# Designing a minibinder for the PadR family transcriptional regulator of Muricomes intestini

Target sequence: MFMEIVILTQLMNAPSYGYQIRQKAAKTVGPYYKINNNQLYPKLRHMEEKGYITKEISAQEGKPNRHIYSITGLGIEYFYTLLKTFPAEDAADENEYLMRIGFFHILDANARADILEKRRKTLHLEYEHMNYLTELYQKEKYVPYSKDYFQFSKDSIMKELDLIDEMLKKAE

Starting binder, the first baseline: ESKFTKEDKKIFKEHARFVIRRALRNAKALEASGGSSSKKSIKRIKRDVIVAEFFQLLSGDTDEEFDKQVKESLDIADEVEKNN

Every structure and outcome here is computed, and none is measured.

1. In the binder, Phe4 rests on the target's Thr9, Met12 and Asn13, Lys46 on its Tyr32, and Phe55 on its Met99, Gly102 and Phe103. Are Phe4→Ser, Lys46→Glu and Phe55→Tyr together favourable or unfavourable for binding? Result: Strongly unfavourable, in the prediction. No reliable bound structure emerges, so the new contacts are unknown, and no single change can be blamed.

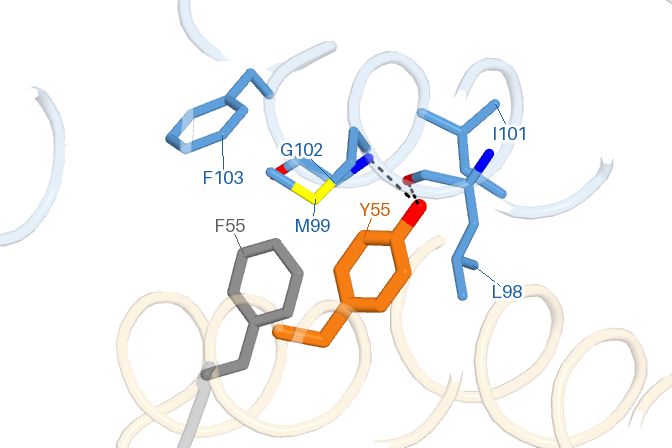
Phe55→Tyr, with the old side chain gray, the new one orange and target residues, including Met99, Gly102 and Phe103, blue. Only one of the repeated predictions is pictured each time, with dashes for its possible hydrogen bonds; the description keeps to bonds found in a majority of the models.

2. Binder Ile11 and Phe12, in helix 1, touch target His105, while Phe12 and Phe55 share target Phe103. Does combining Ile11→Thr, Phe12→Thr and Phe55→Trp weaken or strengthen the association? Result: It is predicted to weaken it greatly. The binder cannot be placed with confidence; lost hydrophobic packing and crowding at position 55 are both possible causes.

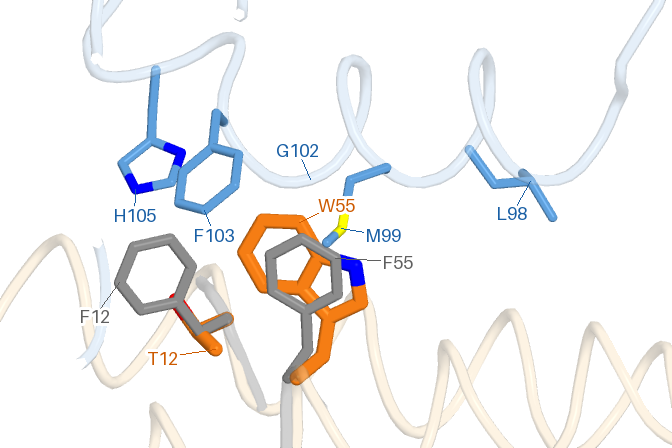
Phe55→Trp and Phe12→Thr, laid onto the baseline's pose, near target Met99, Phe103 and His105.

3. Binder His15, in helix 1, hydrogen-bonds to the backbone of target Leu98 and lies against Ile101 and Gly102. With His15→Ser, does the binder hold on as well as before? Result: No, its predicted hold is far poorer. No dependable pose is found, but serine is probably too short to fill the ring's place.

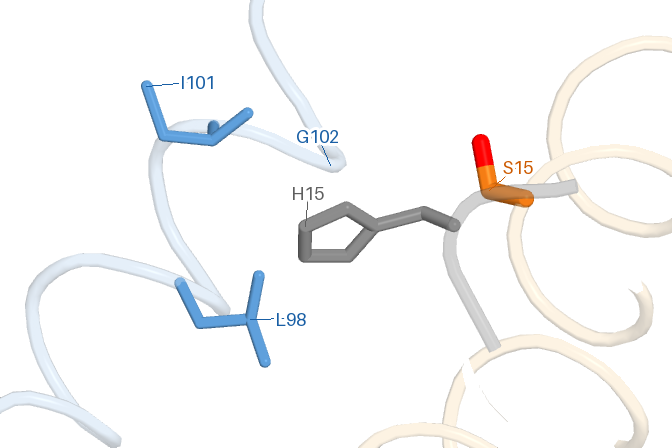
His15→Ser beside target Leu98, Ile101 and Gly102.

4. Binder Arg25, in helix 1, has no lasting contact with the target. Is Arg25→Glu favourable or unfavourable? Result: Favourable, as modelled, and this design becomes the baseline. Glu25 has no steady partner either, but binder Arg22 gains a salt bridge to target Glu160, and Phe4 and Ala29 reach target Phe103 and Phe152, respectively. The charge reversal presumably acts indirectly.

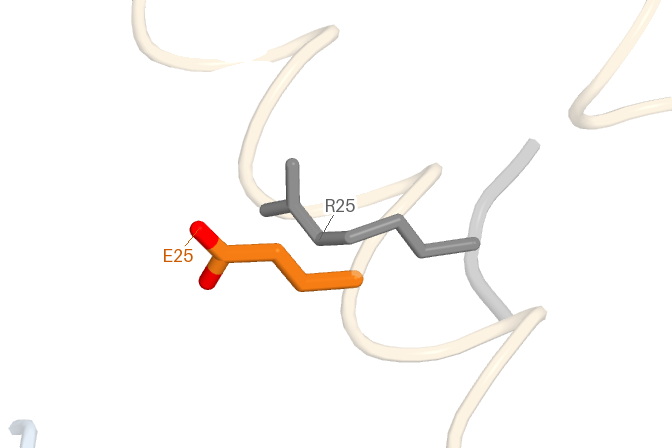
Arg25→Glu, with no target residue near enough to draw.

5. From helix 2, binder Phe55 covers target Met99, Gly102 and Phe103. Does Phe55→Met weaken or strengthen the association? Result: It sharply weakens the predicted association. Methionine touches the same residues, so the contacts alone do not explain the drop. A flat, rigid ring may cover the surface at a glycine better than a flexible chain can.

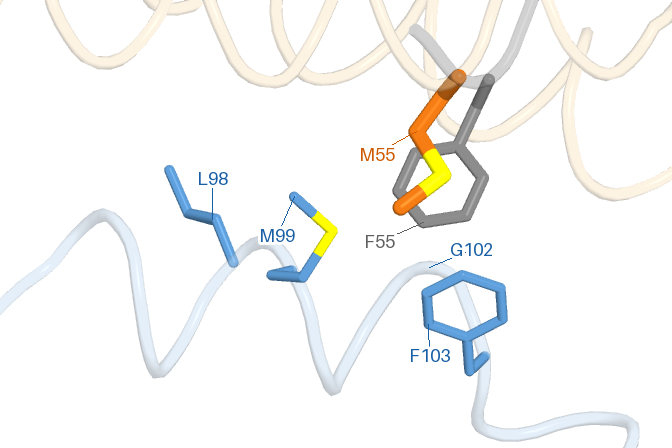
Phe55→Met against target Met99, Gly102 and Phe103.

6. Binder Ser36, in a loop, only grazes target Tyr145. Does the Ser36→Phe design hold on as well as the baseline? Result: Yes, and even better by prediction, so the change is kept. Phe36 nestles among target Tyr137, Tyr142, Ser146, Tyr149 and Phe150, probably burying aromatic surface that serine leaves open.

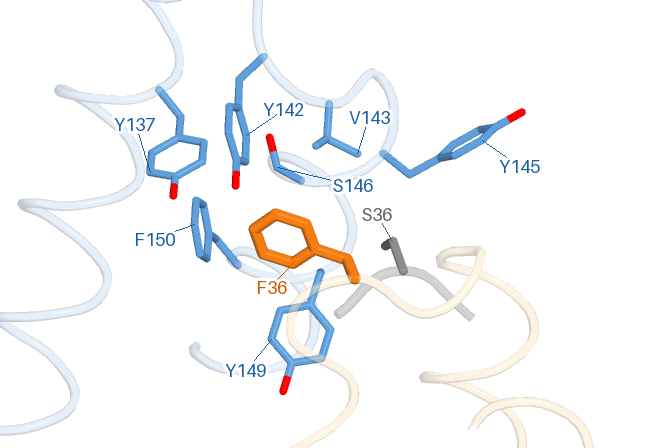
Ser36→Phe among target Tyr137, Tyr142, Tyr149 and Phe150.

7. Binder Asp48, in helix 2, sits against target Glu94, which is also negatively charged. Is Asp48→Leu favourable or unfavourable? Result: Favourable for predicted binding, and it joins the baseline. Leu48 still touches Glu94, though binder Arg44 stops packing there. Relief of charge repulsion is the likely benefit.

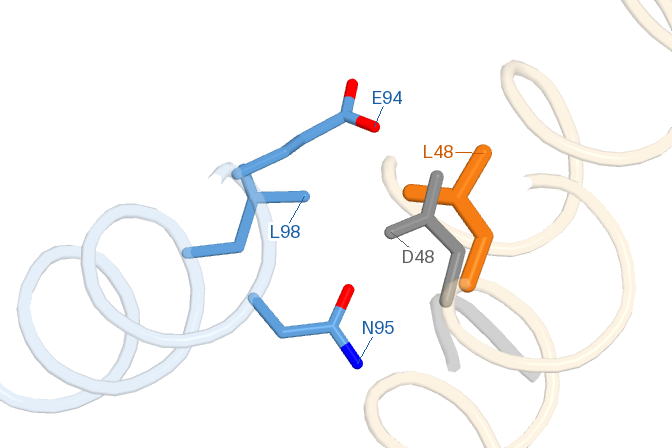
Asp48→Leu near target Glu94, Asn95 and Leu98.

8. Binder His15 now hydrogen-bonds to the backbones of target Leu98 and Gly102. Does His15→Trp weaken or strengthen the association? Result: It weakens it, as computed. Tryptophan keeps the packing and the bond to Leu98 but loses the one to Gly102, and binder Arg47 loses its bond to target Tyr33. The double ring may be too bulky here.

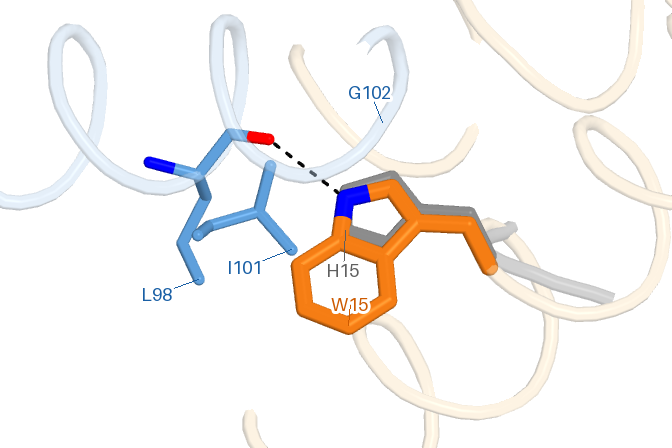
His15→Trp beside target Leu98, Ile101 and Gly102.

9. Binder Phe12 leans on target Phe103 and His105. After Phe12→Val, does the binder hold on as well? Result: Yes, about as well in the prediction, and the baseline stays. Val12 merely brushes target Gly102 and His105, which suggests that a large ring is dispensable at this position.

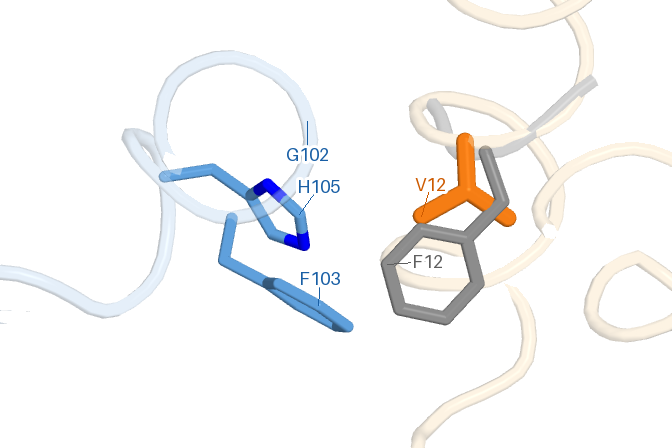
Phe12→Val near target Gly102, Phe103 and His105.

10. Binder His15, Val19 and Val51 all meet target Leu98, and Val51 also meets target Phe2 and Asn95. Are His15→Phe, Val19→Leu and Val51→Leu together favourable or unfavourable? Result: Neither; the predicted effect is neutral, and none is kept. Both leucines touch Leu98, and Phe15 retains histidine's packing without its hydrogen bonds. A modest ring may matter more than those bonds, unless the leucines are compensating.

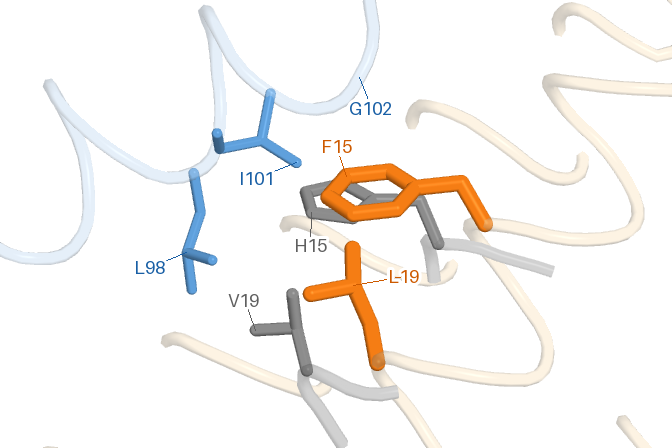
His15→Phe and Val19→Leu by target Leu98, Ile101 and Gly102.

11. Binder Ser33, in helix 1, hardly reaches target Tyr145. Does Ser33→Asp weaken or strengthen the association? Result: It does neither, as modelled, so the baseline stands. Asp33 hydrogen-bonds to target Ser146 and touches Tyr149, but lies near the like charge of target Asp148, while binder Phe36 loses some packing. Gains and losses plausibly cancel.

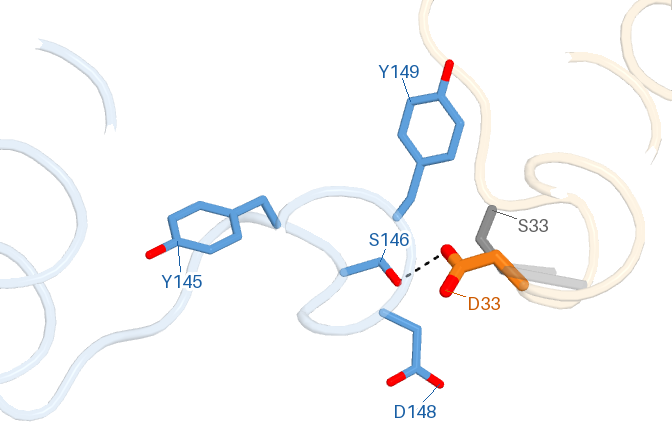
Ser33→Asp near target Ser146, Asp148 and Tyr149.

12. Binder Asp8 hydrogen-bonds to target His105, Phe36 occupies the aromatic patch, and Arg44 forms a salt bridge with target Glu94. With Asp8→Ala, Phe36→Trp and Arg44→Gln, does the binder hold on as well? Result: No, it is expected to hold less well. Trp36 keeps most of the packing, Ala8 scarcely meets His105, and Gln44 offers Glu94 only a hydrogen bond. The diminished polar contacts may be responsible, but no change is tested alone.

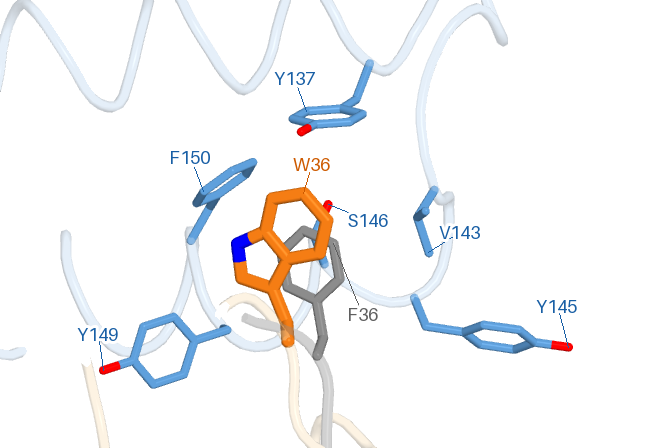
Phe36→Trp among target Tyr137, Ser146, Tyr149 and Phe150.

13. Along binder helix 2, Ile50 touches the target's Thr28 and Tyr32, Val51 its Phe2, Asn95 and Leu98, and Leu57 its Lys24. Are Ile50→Ala, Val51→Leu and Leu57→Glu together favourable or unfavourable? Result: Favourable, by prediction, and all three enter the baseline. Ala50 meets the target's Thr28 and Pro31, Leu51 meets its Asn95, Leu98 and Met99, and Glu57 forms salt bridges with its Lys24 and Lys27. Charge pairing is a plausible reason, although the credit belongs to the set.

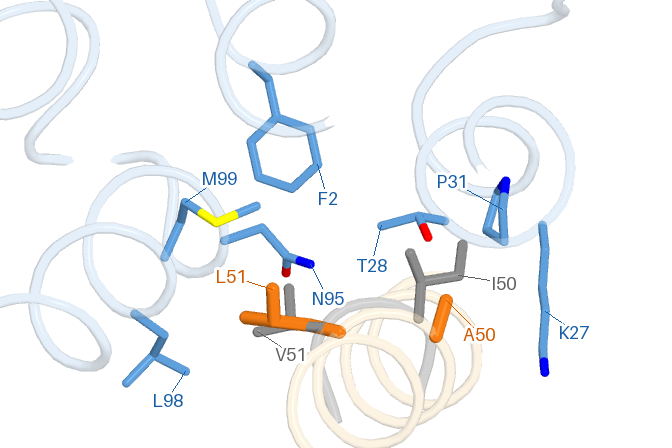
Val51→Leu and Ile50→Ala near target Thr28, Pro31, Asn95, Leu98 and Met99.

14. Binder Leu58, in helix 2, rests on target Thr9. Does Leu58→Thr weaken or strengthen the association? Result: It does neither in the prediction, and leucine stays. Thr58 makes a backbone hydrogen bond with target Asn13, which may offset the lost packing.

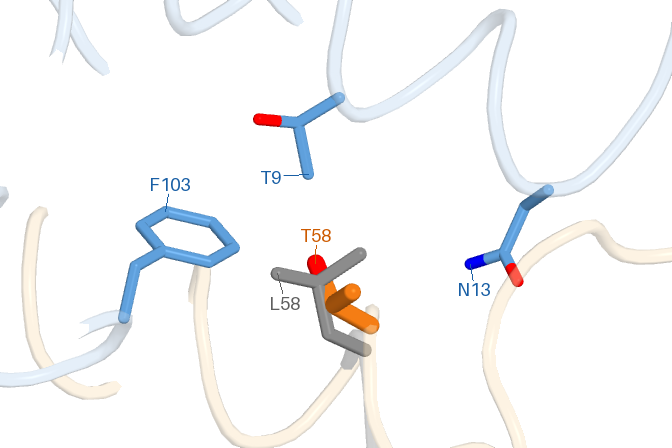
Leu58→Thr near target Thr9, Asn13 and Phe103.

15. Binder Ala32, in helix 1, makes glancing contact with target Tyr145. Does the Ala32→Leu design hold on as well? Result: Yes, just as well, as computed, and the baseline is unchanged. Leucine also only skims Tyr145, so its extra bulk apparently buries little.

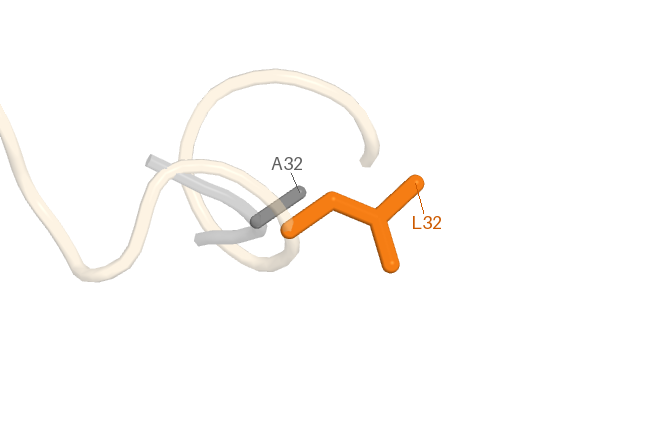
Ala32→Leu, with no target residue close enough to show.

16. Binder Lys46 grazes target Pro31, while Leu51 and Phe55 lie on the target stretch from Asn95 to Phe103. Are Lys46→Thr, Leu51→Arg and Phe55→Trp together favourable or unfavourable? Result: Strongly unfavourable for predicted binding. Thr46 touches target Pro31 and Tyr32, Arg51 hydrogen-bonds to target Thr28 and Asn95, and Trp55 keeps the old ring's partners, yet binder His15 loses contacts. A buried charge or an oversized ring could be disturbing the fit.

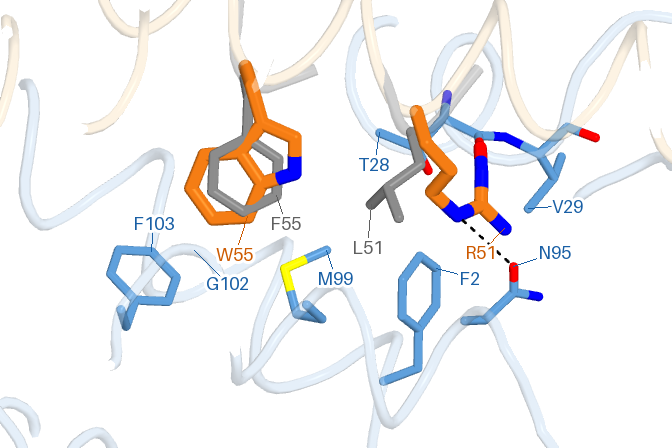
Leu51→Arg and Phe55→Trp by target Thr28, Asn95, Met99 and Phe103.

17. Binder Arg22, in helix 1, forms salt bridges with target Glu94 and Glu160 and touches Leu98, but lies near the target's positive Arg119. Does Arg22→Pro weaken or strengthen the association? Result: Neither, as modelled, and arginine stays. Pro22 has no stable contact, while binder Phe18 and Val19 settle onto Leu98. That packing and reduced repulsion may compensate, although proline usually strains a helix.

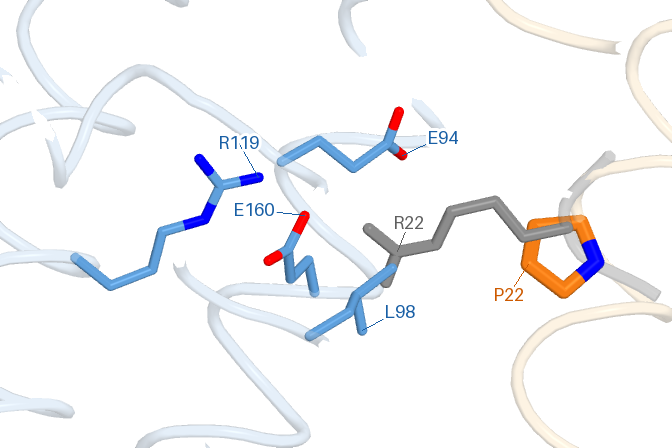
Arg22→Pro near target Glu94, Leu98, Arg119 and Glu160.

18. Binder Phe4 contacts target Thr9, Met12, Asn13 and Phe103, Arg22 pairs with target Glu94 and Glu160, and Lys46 brushes target Pro31. With Phe4→Val, Arg22→His and Lys46→Leu, does the binder hold on as well? Result: Yes, its predicted hold is about the same, and the baseline remains. Val4 keeps only Asn13, His22 hydrogen-bonds to Glu94, and Leu46 lies against target Pro31 and Tyr32, perhaps balancing the losses.

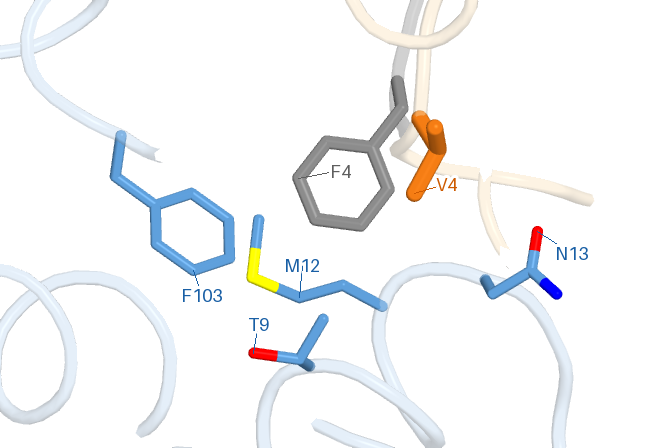
Phe4→Val near target Thr9, Met12, Asn13 and Phe103.

The best overall is design 13, predicted to bind far better than the start. It carries Arg25→Glu, Ser36→Phe, Asp48→Leu, Ile50→Ala, Val51→Leu and Leu57→Glu.

Final sequence: ESKFTKEDKKIFKEHARFVIRRALENAKALEASGGFSSKKSIKRIKRLVALAEFFQELSGDTDEEFDKQVKESLDIADEVEKNN

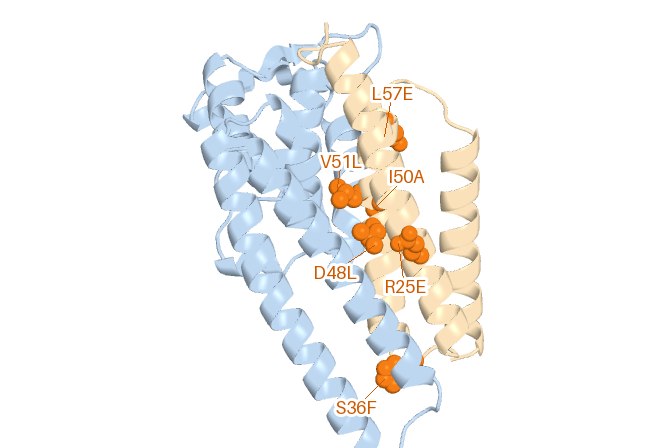
The final complex, with the target pale blue, the binder pale orange and side chains that differ from the start as orange spheres.

The predictions favour a binder that covers the target helix from Leu98 to Phe103 with phenylalanine at position 55 and a modest ring, such as histidine, at 15. They also favour phenylalanine at 36 for the aromatic patch around target Tyr149, leucine over aspartate at 48 beside target Glu94, and glutamate over arginine at 25. Alanine at 50, leucine at 51 and glutamate at 57, the last facing target Lys24 and Lys27, are favoured as a group. Binder positions 12, 22, 32, 33 and 58 tolerate the replacements tried.

The predictions argue against serine or tryptophan at 15 and methionine at 55. Tyrosine or tryptophan at 55, arginine at 51 and removal of the charges at 8 and 44 also look risky, though each appears only alongside other changes.